# Mutating a minibinder against a bacterial macro domain protein

The target, a bacterial macro domain-containing protein: MKAKIRVRKSSLIDFTDVSAWVCFMPEDLKIEGDLNSAIIQSAGSELDEYIVDTFYKPKPGDVFHAPSFGAPVDHLFFAIIPEWEGGFNEEMQELSRCYRNCLELAKEKNVSDIAFPALGADKLKFPQNRAVRIALYAIIEEASAPLETVYIMCKDDKSYKSYIDKLTMLKEHRH

The starting 80-residue minibinder: QEEEEEDIFEELLREFMSEEELELFFSFLEKFDESVENEGGGEFDLDLNNYSDQELKVFLKAFEIYFELEEALEDEEEEQ

Predicted starting complex, target first:
């Protein structure tokens, strides 16, 4: 059984009718950006301690699970993404591993639905077109039972449209 | 330019896909066109259970061909 993919125009932090949130973090684990700050604040200081105590030697592609603590979901997944440095294959492969490892870990934890934020990330400088391509390919290929639904949460019209345009481009009209 | 890109894409599909793969791709597109996006509501749903494994594999192959072409065209524009 495969999953459903749902793209929504809403901030991740506002979407609580889901079992798990994904947080994309840099390798140095610095908490930067409004979304990541909101996730950490929602979970509370216990999460800060958990990250320091358990996220050992993170490398791009790694995914770590944490309890949600105060956050209004059941699970948090932290995916370590590369900084974009020109795209000579390693960054794209590392981002793909983030999605695939996250989906696999979610399946191991018997998670039924999971929400990813759309990468339009402030400091990671990943080109949006390539981030969308990698996310969609990995999710379509890997999303299966026990996962029933994978959400992509887009905070604004720009990120929402970037996903929808790519999902629908192959059926684009010809005149 | 959009028309030229689609012509190149179609040529690439025929180069890299067999007749059987092309039939699967068009089967996917027919089903996908029946899916309704609620653009006004900010919601899009794609139920992968509506497609065979073979249809999804061919869709992903076409998806990669399209993105590779799009990225190549963007890179050329930046170099100018």
């Amino acid at each position: 059984m495969k999953a459903k993919i749902r793209v929504r125009k809403s901030s991740l932090i506002d979407f609580t009718d889901v079992s798990a949130w994904v947080c994309f973090m840099p390798e140095d684990l610095k908490i930067e950006g409004d979304l990541n700050s909101a996730i950490i604040q929602s979970a509370g200081s216990e999460l800060d301690e958990y990250i320091v105590d358990t996220f050992y030697k993170p490398k791009p592609g790694d995914v770590f699970h944490a309890p949600s603590f105060g956050a209004p979901v059941d699970h948090l997944f932290f995916a370590i993404i590369p900084e974009w440095e020109g795209g000579f294959n390693e960054e794209m492969q590392e981002l793909s591993r983030c999605y695939r490892n996250c989906l696999e870990l979610a399946k191991e934890k018997n998670v039924s639905d999971i929400a990813f934020p759309a990468l339009g990330a402030d400091k990671l400088k990943f080109p949006q077109n390539r981030a969308v391509r990698i996310a969609l390919y990995a999710i379509i290929e890997e999303a299966s039972a026990p996962l029933e639904t994978v959400y992509i949460m887009c905070k604004d019209d720009k990120s929402y449209k970037s996903y929808i345009d790519k999902l629908t481009m192959l059926k684009e009209h010809r005149h | 330019q959009e028309e030229e890109e689609e012509d190149i894409f179609e040529e690439l599909l025929r180069e890299f896909m067999s007749e059987e793969e092309l039939e699967l791709f068009f089967s996917f597109l027919e089903k996908f066109d029946e899916s309704v996006e609620n653009e006004g509501g900010g919601e899009f749903d794609l139920d992968l259970n509506n497609y065979s494994d073979q249809e999804l594999k061919v869709f992903l192959k076409a998806f990669e061909i399209y993105f590779e072409l799009e990225e190549a065209l963007e890179d050329e524009e930046e170099e100018q």

The site has two parts. At the edge of the target's sheet, binder residues 42 to 48 make backbone hydrogen bonds with target K9, V7, I5 and A3. Alongside, the binder's third helix lies across a largely hydrophobic surface formed by target L136, Y137, I140, M169 and L170, bordered by the basic R130, R133 and K166. The binder's first two helices meet the target's C-terminal helix.

The structures and binding effects here are computational predictions, with no experimental measurements behind them. Each design is made from the best one so far, called the template.

## 1. L48->R, E64->A and F67->L

All told, the variant with L48->R, E64->A and F67->L is predicted to bind more weakly than the starting design. Binder R48 keeps its loop's packing and hydrogen-bonds to the backbone of target I140 and A143. In helix 3, however, A64 loses the salt bridge to target R133, and L67 no longer reaches target K166. The effects cannot be separated here, and the template stands.

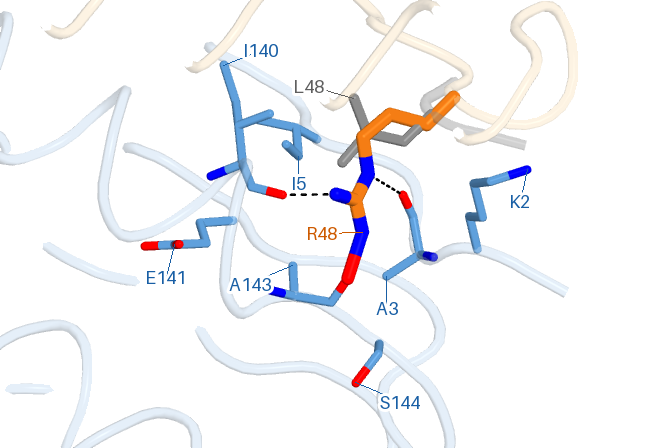
L48->R near target K2, I5, I140 and A143, with the old side chain gray, the new one orange and target residues blue. Dashes in these pictures mark polar contacts in a single prediction; the description keeps to bonds found in a majority of the models.

## 2. E64->N

E64->N is expected to improve binding. This helix 3 residue still rests against target Y137 but gives up its salt bridge to R133, while binder F67 gains contact with target M169. Perhaps a shorter, neutral side chain is easier to bury beside the tyrosine, especially with binder E71 still pairing with the arginine. This design becomes the template.

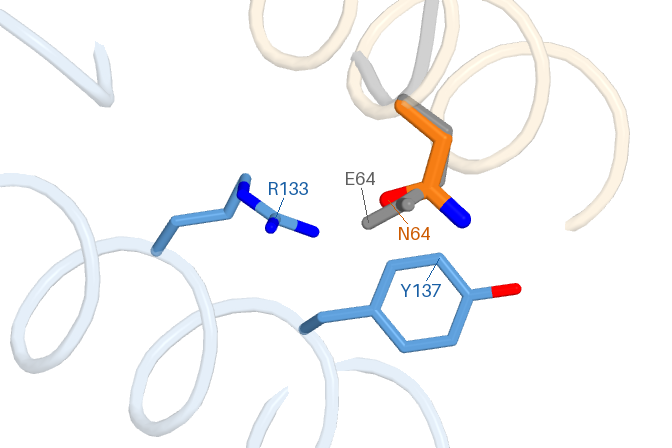
E64->N beside target R133 and Y137.

## 3. L46->F, F59->N and E71->R

Together, L46->F, F59->N and E71->R appear to impair predicted binding severely. In the strand, F46 keeps its contacts with target I5. In helix 3, N59 lets go of target L170, and R71 leaves R130 and R133 for target E90 as the binder shifts position. Lost hydrophobic packing and a positive charge facing arginines are both plausible causes.

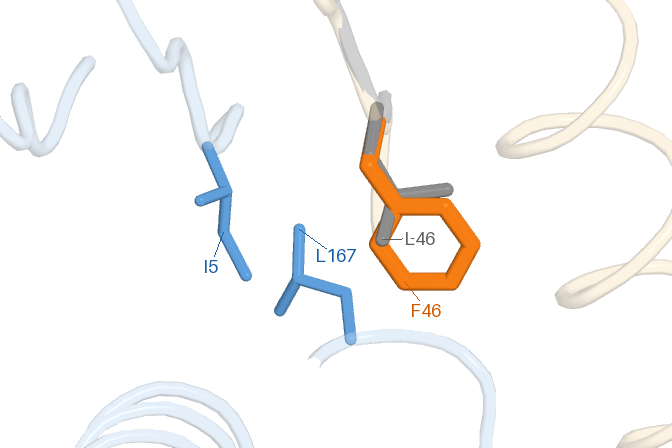
L46->F beside target I5 and L167.

## 4. F44->G

With F44->G, the modelled complex seems just as tightly bound. This strand position loses its packing against target V7, I164, L167 and T168, but keeps its backbone pairing with V7. That is a surprising amount to lose, and new contacts, such as binder E43 with target I164, may compensate. The template keeps F44.

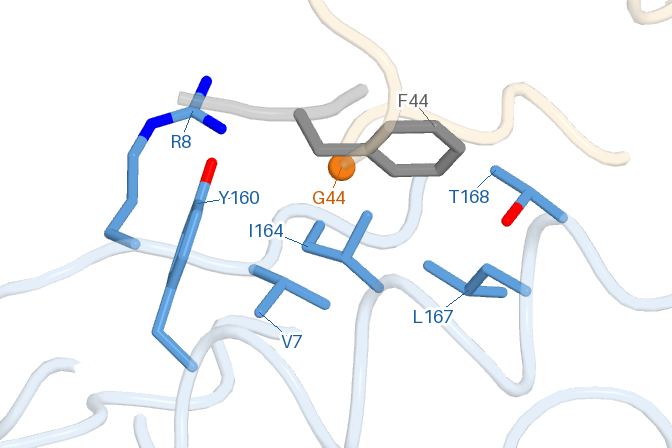
F44->G among target V7, I164, L167 and T168.

## 5. E30->D

Relative to the template, E30->D is predicted to be neutral for binding. The helix 2 glutamate has no persistent partner on the target, whereas the aspartate forms a salt bridge with target R174. An ion pair with a terminal loop may be too exposed to add much, and the mutation is not kept.

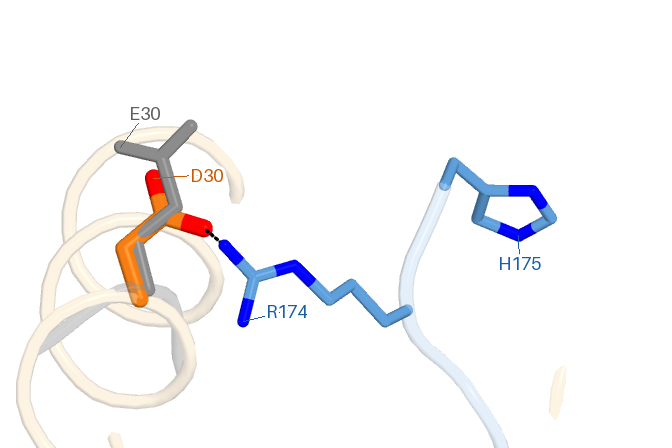
E30->D near target R174 and H175.

## 6. E6->I, E43->P and F67->Y

Introduced into the template, E6->I, E43->P and F67->Y produce a loss in computed binding. Binder I6 still touches target H173. P43 loses a backbone hydrogen bond to target Y160, and neighbouring G42 unpairs from target K9, suggesting that proline disturbs the strand. Binder Y67 trades packing against target M169 for hydrogen bonds to the backbone of D165 and K166. Either of the latter mutations could be responsible.

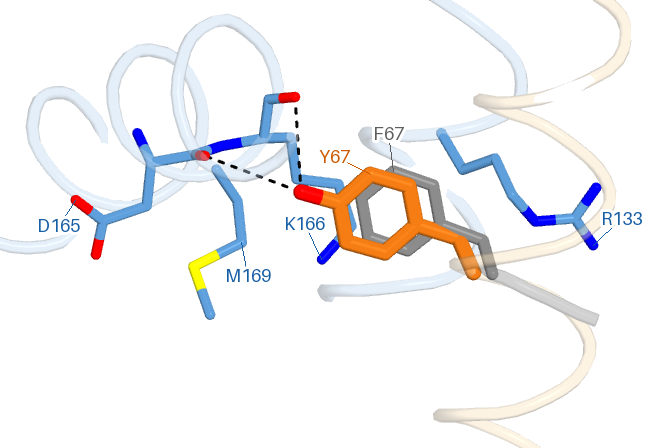
F67->Y among target R133, D165, K166 and M169.

## 7. L46->I

All told, the L46->I variant is predicted to bind no differently. The strand stays paired with target I5, while the side chain moves its contact from I5 to target L167. One hydrophobic contact apparently substitutes for another, and the template keeps leucine.

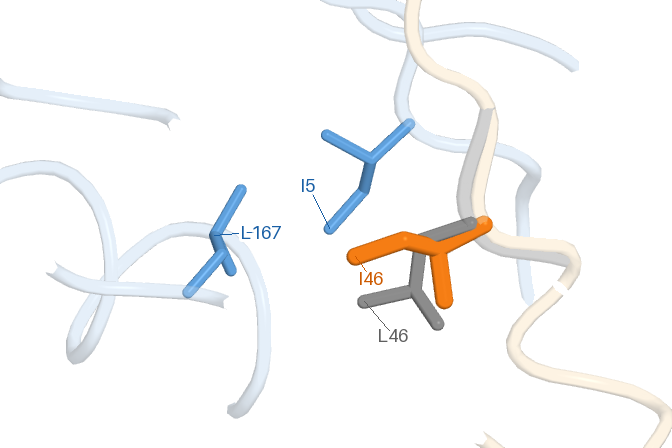
L46->I beside target I5 and L167.

## 8. D45->L

D45->L is expected to leave binding as it is. This strand residue loses its salt bridge to target R8 and lies against K4 and R6, while binder E43 picks up a salt bridge to target R6. The long aliphatic stems of lysine and arginine can accommodate a leucine, which may explain the even trade. D45 stays.

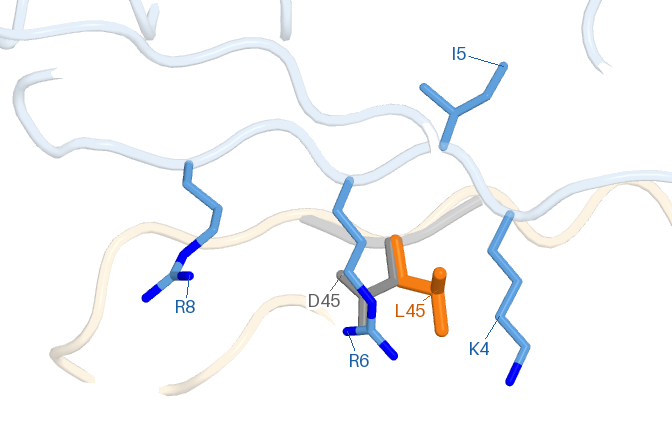
D45->L alongside target K4, R6 and R8.

## 9. F9->E, F44->L and E71->N

The combination of F9->E, F44->L and E71->N appears to impair modelled binding. In helix 1, E9 loses the ring's contacts with target L170 and H173. Binder L44 stays paired but packs only against target I164, and N71 replaces a salt bridge to target R133 with a hydrogen bond to R130. Since even glycine is tolerated at 44, positions 9 and 71 are the likelier culprits.

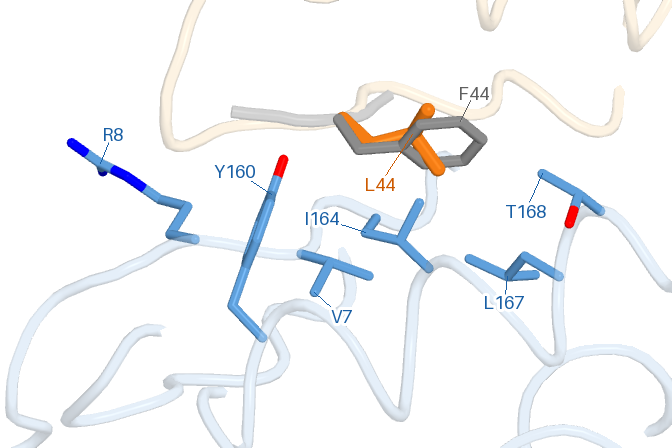
F44->L among target V7, I164, L167 and T168.

## 10. D45->E

With D45->E, the predicted complex seems about as tight as before. The longer acid forms its salt bridge with target R6 instead of R8. Taken with the leucine result, this suggests that the strand position needs neither a particular partner nor a charge. The template is unchanged.

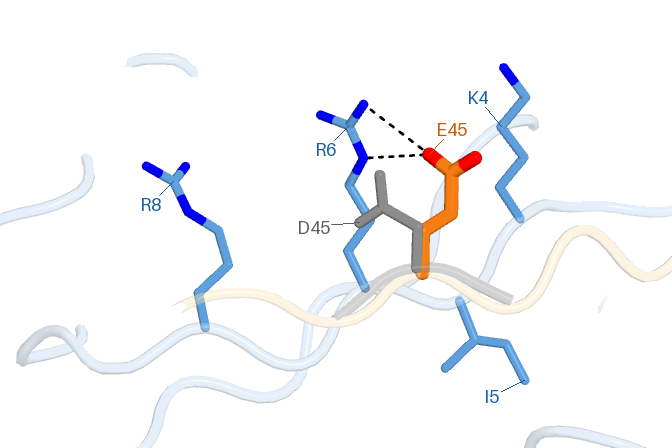
D45->E alongside target K4, R6 and R8.

## 11. F67->L

Relative to the template, F67->L is predicted to be detrimental to binding. Leucine touches the same target residues, R133, K166 and M169, so its partners alone do not explain the loss. A broad, flat ring probably covers those long side chains better. This mutation may also account for part of the loss in design 1.

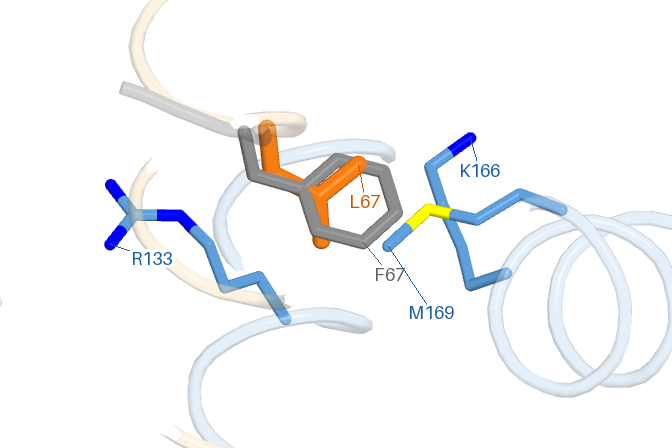
F67->L among target R133, K166 and M169.

## 12. E6->K, G42->I and F63->Y

Introduced into the template, E6->K, G42->I and F63->Y lower the computed binding. Binder K6 still touches target H173, and I42 remains paired with target K9. The conspicuous change is in helix 3, where Y63 leaves target R133, L136, Y137 and K166 and touches only M169 and L170. The added hydroxyl may not fit that pocket, though it is never tested alone.

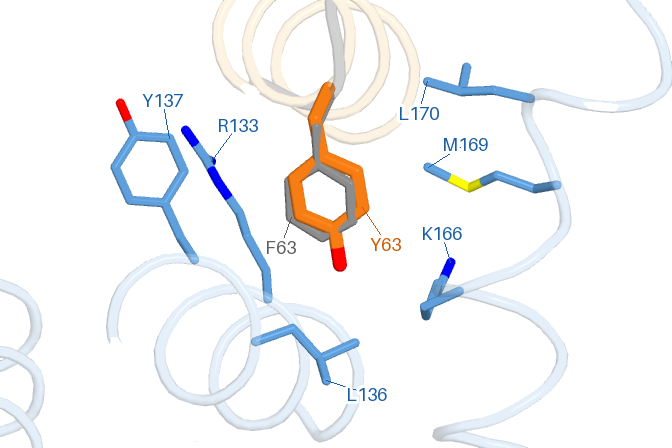
F63->Y among target R133, L136, Y137, K166, M169 and L170.

## 13. L60->N

All told, the L60->N variant is predicted to bind more weakly. This helix 3 leucine lies against target Y137, I140 and E141. Asparagine adds a hydrogen bond to the Y137 backbone but loses E141, and binder F63 loses its own contact with Y137. The polar bond seems a poor substitute for nonpolar packing.

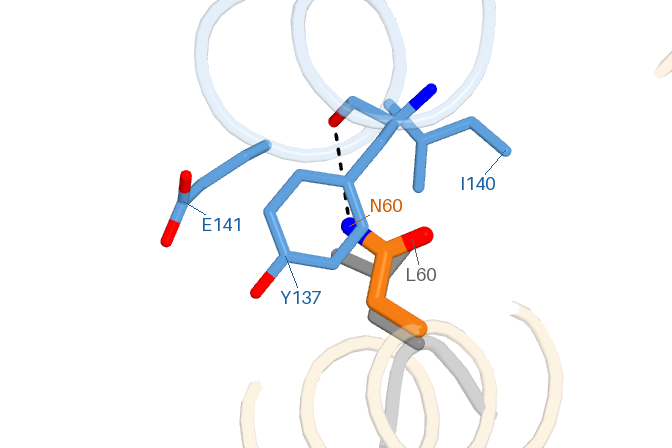
L60->N beside target Y137, I140 and E141.

## 14. L56->P

L56->P is expected to leave binding much the same. The leucine rests against target K2, whereas the proline only grazes target I140. Proline usually disrupts helices, but this position is early in helix 3, where it may cost less. The template retains L56.

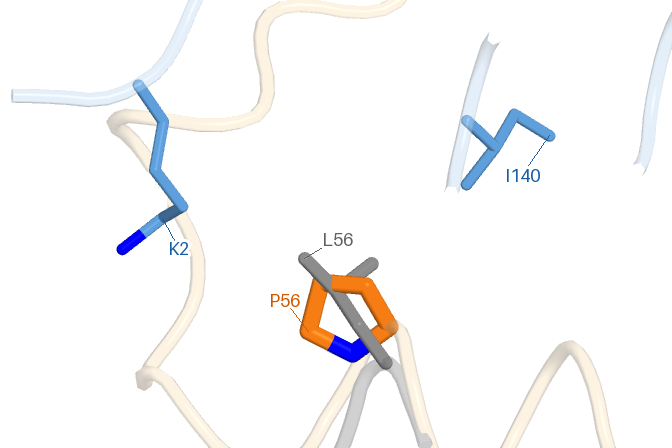
L56->P near target K2 and I140.

## 15. F59->L

F59->L appears to impair predicted binding. Both side chains reach target L170 from helix 3, but with leucine, binder Y66 loses its contact with L170. The larger ring may fill this space better and support its neighbours. F59->N may likewise have contributed to the loss in design 3.

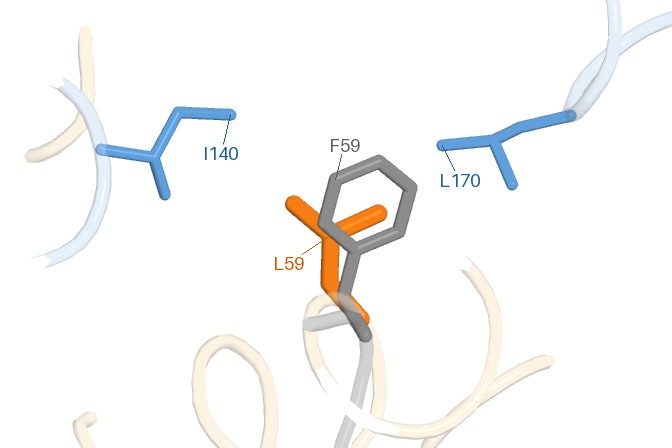
F59->L near target I140 and L170.

## 16. E10->F, N49->D and A62->I

With E10->F, N49->D and A62->I, the modelled complex seems just as tightly bound. In helix 1, F10 settles against target H173 and R174, but binder F9 loses H173. The loop residue D49 keeps its hydrogen bond to the backbone of target K2 and also touches M1, while binder I62 only brushes target L170, as alanine does. Gains and losses may cancel, and none of the mutations is kept.

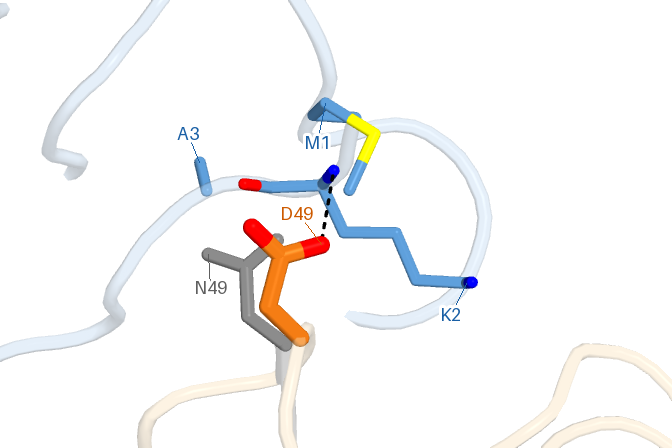
N49->D beside target M1, K2 and A3.

## 17. E4->L, F26->M and D53->L

Relative to the template, E4->L, F26->M and D53->L together are predicted to benefit binding, and they are kept. Binder position 4 has no lasting target contact before or after. M26 in helix 2 largely withdraws from target R174 and H175, and L53 in helix 3 gives up a salt bridge to target K2.

These local changes do not explain the gain. Helix 2 may settle differently, since binder D33, V36 and E39 gain contacts with target K171, T168 and Y160, respectively, while binder L29, F32 and F44 lose some packing. No single mutation can take the credit.

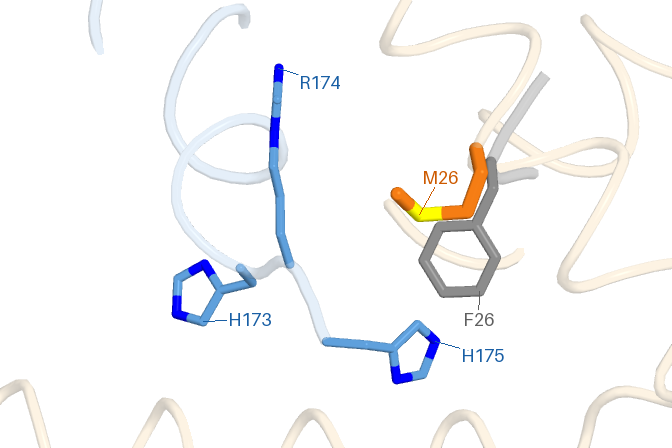
F26->M near target H173, R174 and H175.

## The final design and what the target wants

Design 17 is the best overall, carrying E4->L, F26->M, D53->L and E64->N. It is predicted to bind better than the start, with a confidently modelled interface.

Its sequence: QEELEEDIFEELLREFMSEEELELFMSFLEKFDESVENEGGGEFDLDLNNYSLQELKVFLKAFNIYFELEEALEDEEEEQ

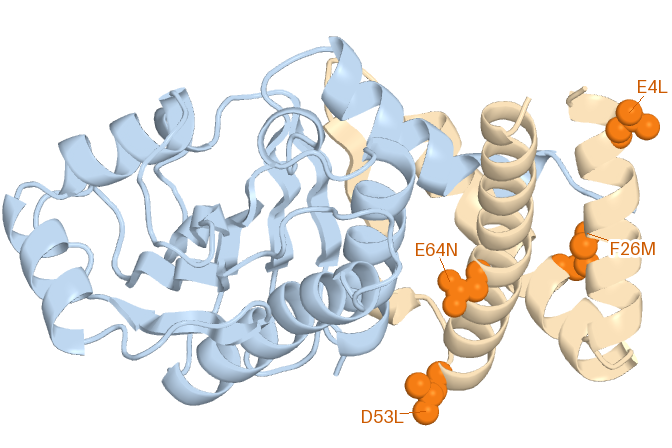
The final complex, with the target pale blue, the binder pale orange and the side chains that differ from the start as orange spheres.

The predictions favor large nonpolar side chains along binder helix 3. Single mutations support F59 against target L170, L60 against Y137 and I140, and F67 against R133, K166 and M169. At binder position 64, beside target Y137, asparagine is preferred to glutamate despite the lost salt bridge. Combined mutations suggest, less firmly, keeping binder F63 and F9, along with an acid at 71 facing target R130 and R133.

Along target A3 to K9, the binder's backbone pairing seems to matter more than its side chains, since positions 44, 45 and 46 each accept substitutions with their own pairing intact. Extra contacts with the target's C-terminal tail bring no evident predicted gain.

The predictions argue against shrinking binder F59 or F67 to leucine, or putting a polar asparagine at 60. Proline at 43, tyrosine at 63 or 67, and arginine at 71 are also suspect, though each appears only alongside other mutations.